The target is a killer toxin Kp4 domain-containing protein from Hypocreales: MHFSSLTLFITSAAALGINCRGSFFCSLNDASMQVVHDQIGIIVAEGGGGRRFNTGQQIACSHGQQGSICAFYQSGASGTAKDAYDQIQGLLNHKCRQCGSIPTQPGNDVSKGQLTVNYVSKPCCEGDCHC

The starting design was a 67-residue minibinder: QSEKTVRKIGKKLYKLARKLLGKDLLSEVIDTVEERSSEGQSEAEVLAAFKKIVIQFYKEKKAAEQQ

The predicted pose of the binder on its target:
Amino acid sequence: MHFSSLTLFITSAAALGINCRGSFFCSLNDASMQVVHDQIGIIVAEGGGGRRFNTGQQIACSHGQQGSICAFYQSGASGTAKDAYDQIQGLLNHKCRQCGSIPTQPGNDVSKGQLTVNYVSKPCCEGDCHC
Amino acid sequence: QSEKTVRKIGKKLYKLARKLLGKDLLSEVIDTVEERSSEGQSEAEVLAAFKKIVIQFYKEKKAAEQQ
């Protein structure tokens, strides 16, 4: 993943809240947000729910025929594996199937910090997996 | 084009690009597409960029093989 530094100077738009947006390559893919959620659940079940993850650090992945989607924090956010597990449950409840972002701070504004599930070209591990 | 048609074409292009370029070059193609993409582009516009960049990388690969 890379920052698109050019998009931030264009507009001061209304806050974007919880959403199911992501890379075009999400829409091509049969990778599953449910699988990402399940993989983080394994971290929690093994006693790693308190492991912390920083912005940009991949947590878990689902591998599809057209590449992988993985969970990671963005916009300065961080959290534990358990936090990410609950946040992705929020995305699933919002009816996201593959990719999406959920705010980590009150106010429904992903620019203040988010947990994202999105396509990555270089997943942290092979297959359906946790990092 | 409808979003369904765009995605069908995109899947075929991905599969072809994987065969022609291999995993590492395809990863670079996708990184380039995403680096050049803007927030407001339609799926059809991103697909067009993907096609263009696949062609560019393939031409460079073939040129390197013929040196």
């Amino acid at each position: 993943m890379h920052f698109s530094s050019l998009t931030l100077f264009i507009t001061s738009a209304a806050a974007l809240g919880i959403n199911c947006r992501g890379s075009f390559f999400c829409s091509l893919n049969d990778a599953s947000m449910q699988v990402v959620h399940d993989q983080i659940g394994i971290i929690v079940a093994e006693g790693g729910g308190g492991r912390r993850f920083n912005t940009g650090q991949q947590i878990a992945c689902s591998h599809g025929q057209q590449g992988s989607i993985c969970a990671f924090y963005q916009s300065g956010a961080s959290g534990t594996a358990k936090d990410a597990y609950d946040q992705i449950q929020g995305l699933l409840n919002h009816k996201c199937r593959q990719c999406g972002s959920i705010p980590t701070q009150p106010g429904n504004d992903v620019s203040k910090g988010q947990l994202t599930v999105n396509y990555v070209s270089k997943p942290c591990c092979e297959g359906d997996c946790h990092c | 084009q409808s979003e369904k048609t765009v995605r069908k074409i995109g899947k075929k292009l991905y599969k072809l690009a994987r065969k022609l370029l291999g995993k590492d070059l395809l990863s670079e193609v996708i990184d380039t597409v995403e680096e050049r993409s803007s927030e407001g582009q339609s799926e059809a516009e991103v697909l067009a960029a993907f096609k263009k960049i696949v062609i560019q990388f393939y031409k460079e690969k073939k040129a390197a093989e013929q040196q």

The site centered on target Phe24 and Phe25, which share a helical stretch with Ser27 and Leu28. Around them lay target Tyr119, on a strand, and the loop residues Ser23, Gln66 and Ser121. All three binder helices reached this surface. Every structure and binding effect described here came from computation, not from measurement.

## Variant 1: V46Y

Binder Val46, on helix 3, rested against target Phe24 and was changed to tyrosine. Predicted affinity decreased sharply, and the binder could no longer be placed reliably on the target. The space beside Phe24 was probably too tight for an aromatic ring. The starting design remained the parent sequence.

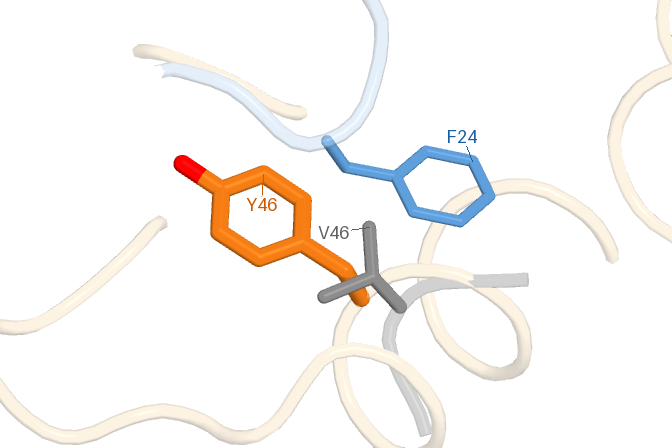
V46Y beside target Phe24, with the old side chain in gray, the new one in orange and the target in blue. In every panel, a dashed line is a polar contact in that particular model; the discussion ignores those that don't recur across predictions.

## Variant 2: G10V and V33W

Two binder residues were enlarged: Gly10 on helix 1, which grazed target Phe24 and Leu28, and Val33 on helix 2, which lay against target Phe25. The calculation strongly disfavored the pair. No dependable binding mode emerged. Crowding around the phenylalanines seemed likely, though either edit could have been responsible.

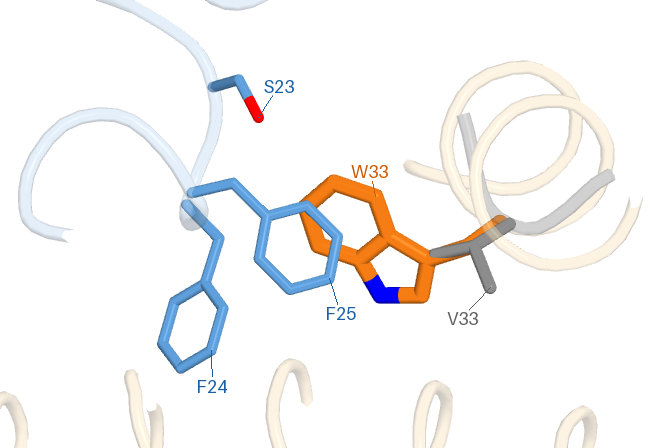
V33W with target Ser23, Phe24 and Phe25.

## Variant 3: E35L

Leucine replaced binder Glu35, a helix 2 residue with no consistent target contact. The variant was a poorer predicted binder. Leu35 found no partner either, while binder Val6 lost its packing against target Phe24. The contacts at the edited position did not explain the decline.

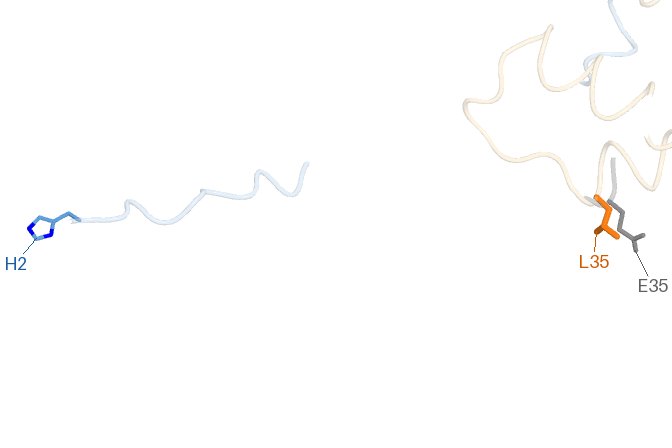
E35L shown with target His2.

## Variant 4: G10D

Binder Gly10, in marginal contact with target Phe24 and Leu28, became aspartate. The predicted effect was strongly negative, and the modelled complex had no reliable arrangement. Together with the valine-containing variant, this suggested that helix 1 left little room for a side chain here. Burying a carboxylate against nonpolar groups may have added to the cost.

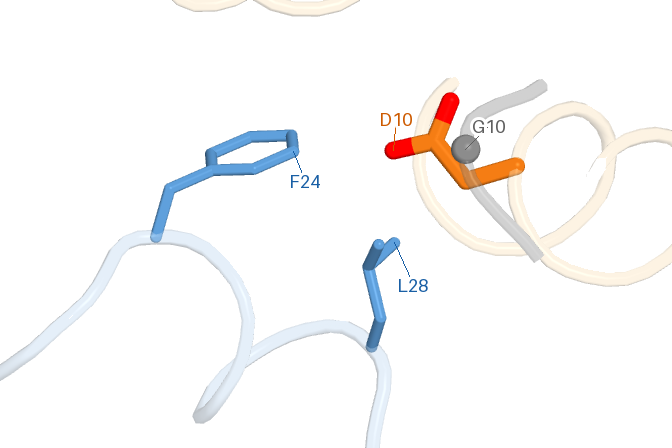
G10D with target Phe24 and Leu28.

## Variant 5: R7A

Binder Arg7, on helix 1, lay across target Ser27 and Leu28 and was trimmed to alanine. This variant was expected to be a much weaker binder. Ala7 only brushed Leu28, and binder Val6 left target Phe24. Binder Tyr14 gained packing on target Leu28, and binder Arg18 and the Lys23 backbone hydrogen-bonded to target Gln66, but these apparently could not replace the packing of the long side chain.

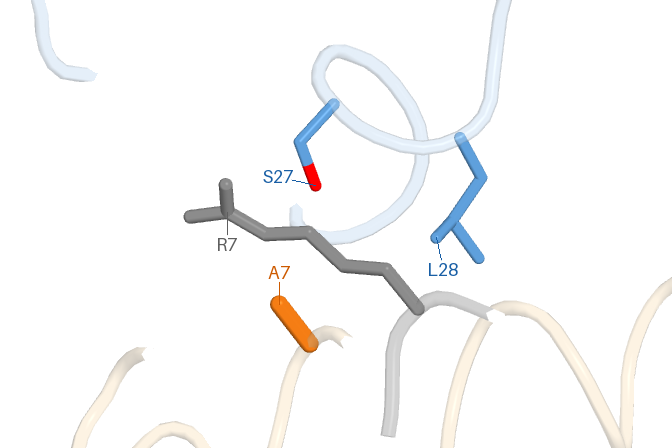
R7A with target Ser27 and Leu28.

## Variant 6: E35A and S38D

These edits changed binder Glu35 on helix 2 and Ser38 in the following loop, neither of which regularly touched the target. Predicted affinity decreased. Both new residues also lacked stable contacts. Elsewhere, binder Tyr14 gained a hydrogen bond to the target Gln66 backbone, and binder Val6 lost target Phe24. No clear cause was evident, and the two edits could not be separated.

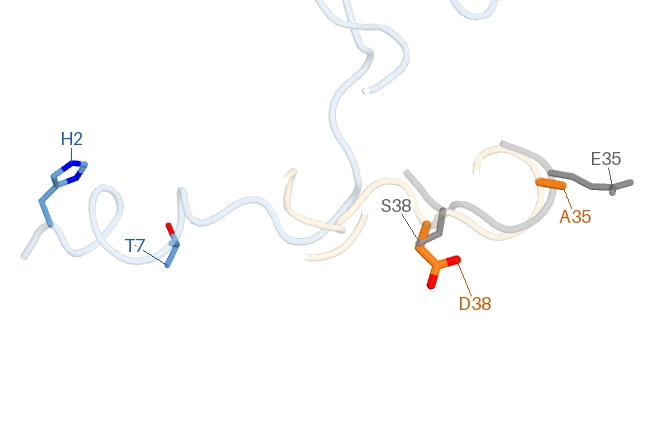
E35A and S38D shown with target His2 and Thr7.

## Variant 7: R7E

This edit reversed the charge of binder Arg7, where it packed against target Ser27 and Leu28. It was disfavored by the calculation. Glu7 only skimmed those residues, although binder Tyr14 and Arg18 gained hydrogen bonds to target Gln66, the former through the target backbone. As with alanine, diminished packing was a plausible cause, since a carboxylate is a poor neighbor for leucine.

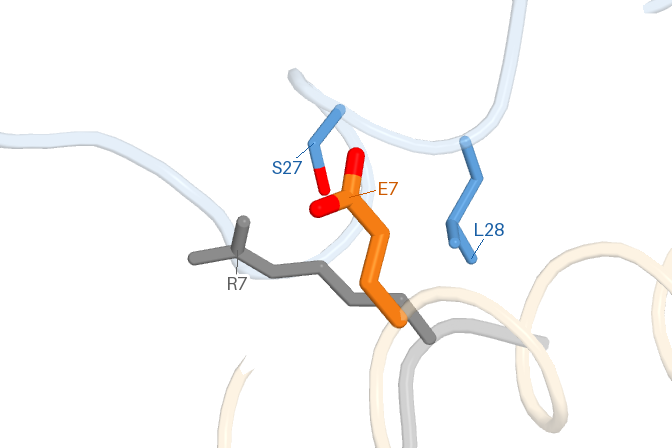
R7E alongside target Ser27 and Leu28.

## Variant 8: D31L

Binder Asp31, on helix 2, hydrogen-bonded to target Ser121 and was exchanged for leucine. The result was a far poorer predicted binder. Leu31 still touched Ser121 but could not bond to it, and binder Val6 came away from target Phe24. This edge of the site appeared to need a polar partner.

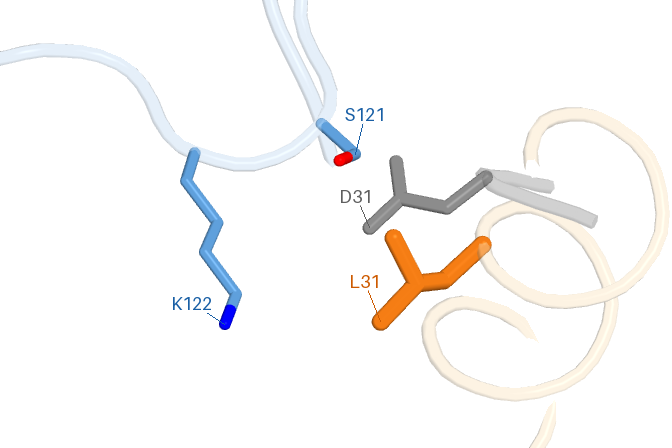
D31L with target Ser121 and Lys122.

## Variant 9: E34T

Threonine replaced binder Glu34 on helix 2, which hydrogen-bonded to target Ser23 and leaned on target Phe25. The predicted effect was negative. Thr34 lost the hydrogen bond and scarcely reached Phe25. The binder shifted, gaining contacts with target Leu28 and Gln66 while its Val6 left target Phe24 and its Arg7 left target Ser27. The Ser23 bond may have helped hold it in register.

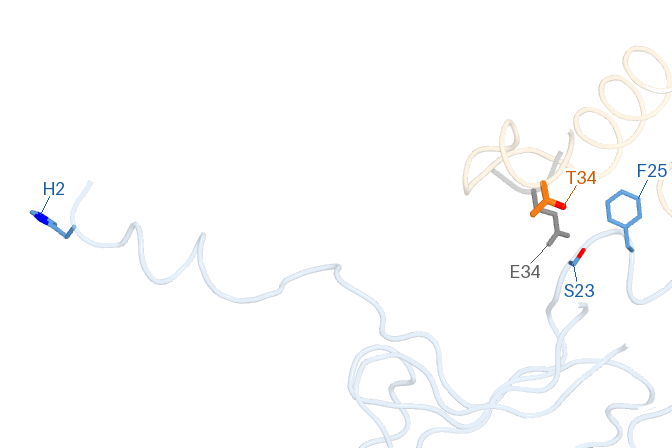
E34T with target His2, Ser23 and Phe25.

## Variant 10: E39D and L47F

Binder Glu39, a loop residue without a regular target partner, was shortened, and binder Leu47, which met target Phe24 from helix 3, became phenylalanine. Predicted affinity decreased steeply. Phe47 hardly touched Phe24, and the binder moved, losing packing through its Val6 and Arg7 while forming hydrogen bonds to target Asn29, Gln65 and Gln66. A poor fit of the larger ring was plausible, but E39D could also have contributed.

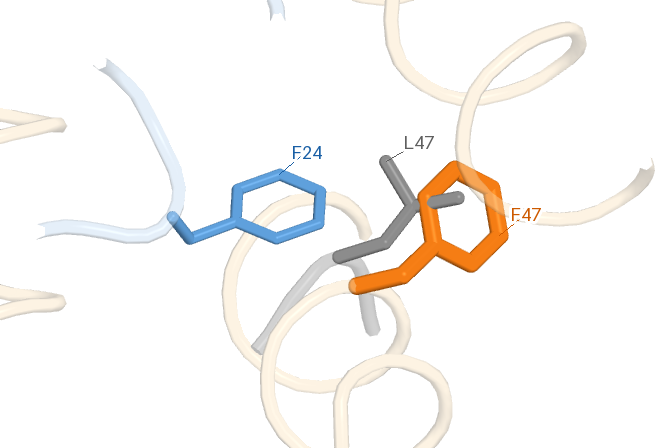
L47F beside target Phe24.

## Variant 11: I30T

Binder Ile30, on helix 2, sat against target Phe25 and Tyr119 and was changed to threonine. The variant was a better predicted binder and became the parent sequence. Thr30 kept both contacts and added a hydrogen bond to Tyr119, so it probably suited a spot offering both aromatic surface and a hydroxyl.

New packing also joined binder Lys11 to target Gln66, binder Tyr14 to target Phe25, and binder Ser27 to target Lys122. Binder Val6 again lost target Phe24, suggesting that this loss alone had not caused the earlier declines.

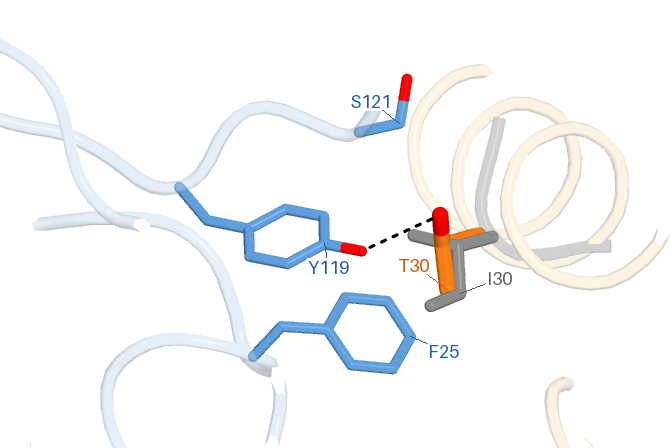
I30T with target Phe25, Tyr119 and Ser121.

## Variant 12: R7L

In the new parent sequence, binder Arg7 rested on target Ser27. Replacing it with leucine left predicted affinity essentially unchanged, and the edit was not kept. Leu7 packed against both target Ser27 and Leu28. Set beside the alanine and glutamate results, this implied that covering the patch mattered more than positive charge.

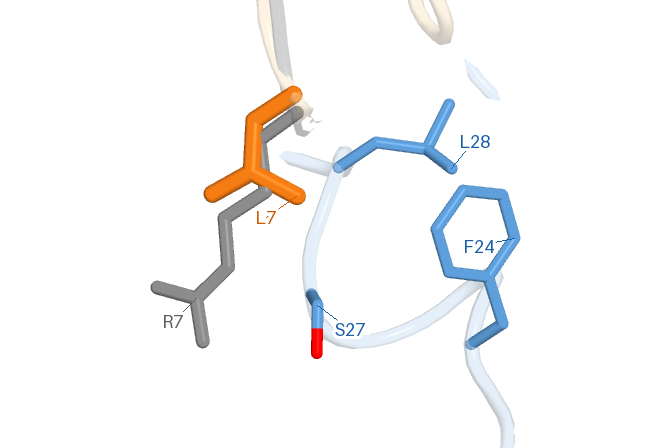
R7L with target Phe24, Ser27 and Leu28.

## Variant 13: V33A

Binder Val33, in contact with target Phe25, was reduced to alanine. The calculation disfavored the edit. Ala33 still met Phe25, and binder Glu34 regained packing on that ring, so no missing contact accounted for the result. The smaller side chain may have filled the space less completely.

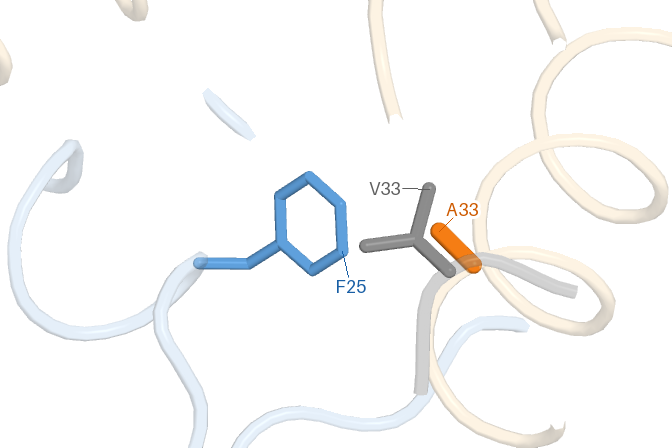
V33A beside target Phe25.

## Variant 14: K11R and S27A

Binder Lys11 on helix 1, touching target Leu28 and Gln66, became arginine, while binder Ser27 on helix 2, touching target Ser121 and Lys122, became alanine. Predicted affinity increased, and both edits entered the parent sequence. Each position kept the same partners, leaving the gain unexplained by contacts. Arginine's broader surface or alanine's preference for helices might have helped, but neither edit was tested alone.

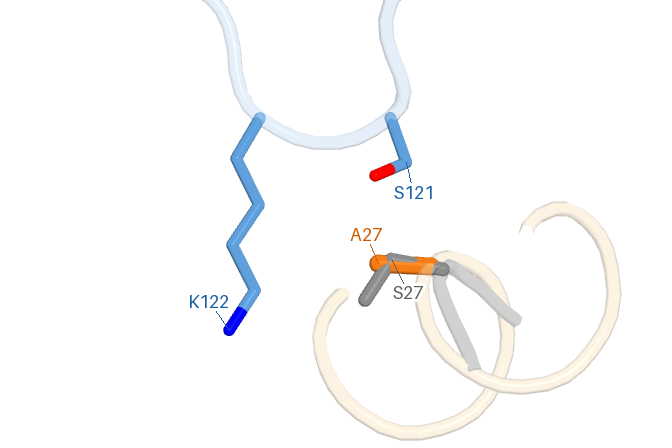
Binder edit S27A with target Ser121 and Lys122.

## Variant 15: E34D

Binder Glu34, whose contact in this parent sequence was its hydrogen bond to target Ser23, was shortened by one methylene. The predicted effect was positive, and the edit was carried forward. Asp34 preserved the bond and also settled against target Phe25. Unlike threonine, it retained the carboxylate, and its shorter reach may have fitted the gap better than glutamate's.

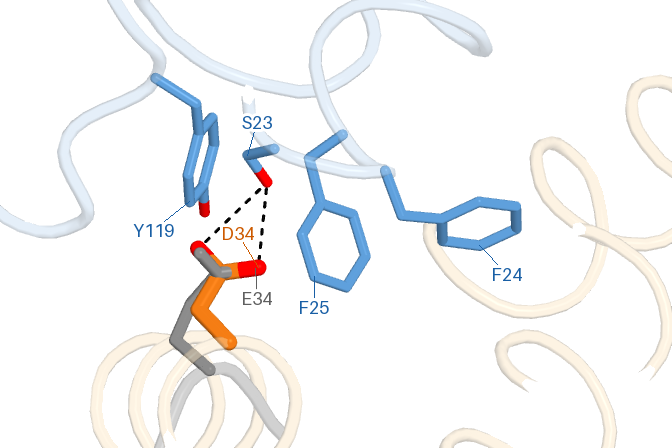
E34D with target Ser23, Phe24, Phe25 and Tyr119.

## Variant 16: R7H

Histidine replaced binder Arg7, which lay on target Ser27 and Leu28. The variant was expected to bind about as well as the parent sequence, so arginine stayed. His7 retained both packing contacts and added a hydrogen bond to target Ser27 without evident benefit. This again pointed to packing as the main role of the position.

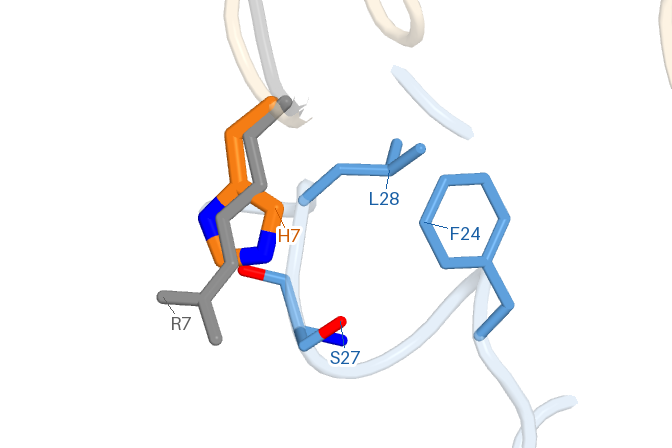
R7H with target Phe24, Ser27 and Leu28.

## Final design

The best design carried K11R, S27A, I30T and E34D: QSEKTVRKIGRKLYKLARKLLGKDLLAEVTDTVDERSSEGQSEAEVLAAFKKIVIQFYKEKKAAEQQ

It was a far better predicted binder than the starting design, and its interface was modelled with confidence. The complex also showed a salt bridge from binder Glu39 to target Arg21 and a hydrogen bond from binder Glu43 to target Ser27.

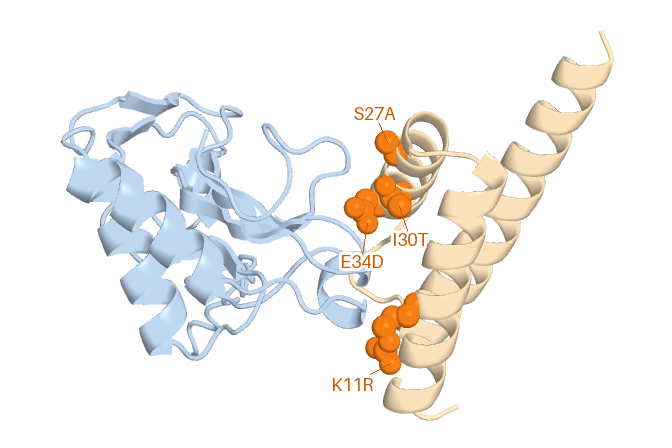
The whole final complex, with the target in pale blue, the binder in pale orange and the side chains that differ from the start as orange spheres.

## What the predictions favored

The predictions favored a close fit around the target's two phenylalanines. Binder Glu43, Val46 and Leu47 covered target Phe24, while binder Tyr14, Thr30, Val33, Asp34 and Phe50 surrounded target Phe25. Short polar side chains on helix 2 supplied hydrogen bonds at the rim: binder Thr30 to target Tyr119, binder Asp31 to target Ser121, and binder Asp34 to target Ser23.

Binder position 7 appeared to need a side chain able to cover target Ser27 and Leu28, with arginine, leucine and histidine serving similarly. Binder Arg11 and Ala27 were favored as a pair.

The calculations argued against added bulk near the phenylalanines, directly at binder positions 10 and 46, and only through paired edits at 33 and 47. They also disfavored shrinking binder Val33, putting alanine or glutamate at position 7, and replacing Glu35 with leucine despite its lack of contacts. At binder positions 31 and 34, they favored keeping a carboxylate within reach of the target serines.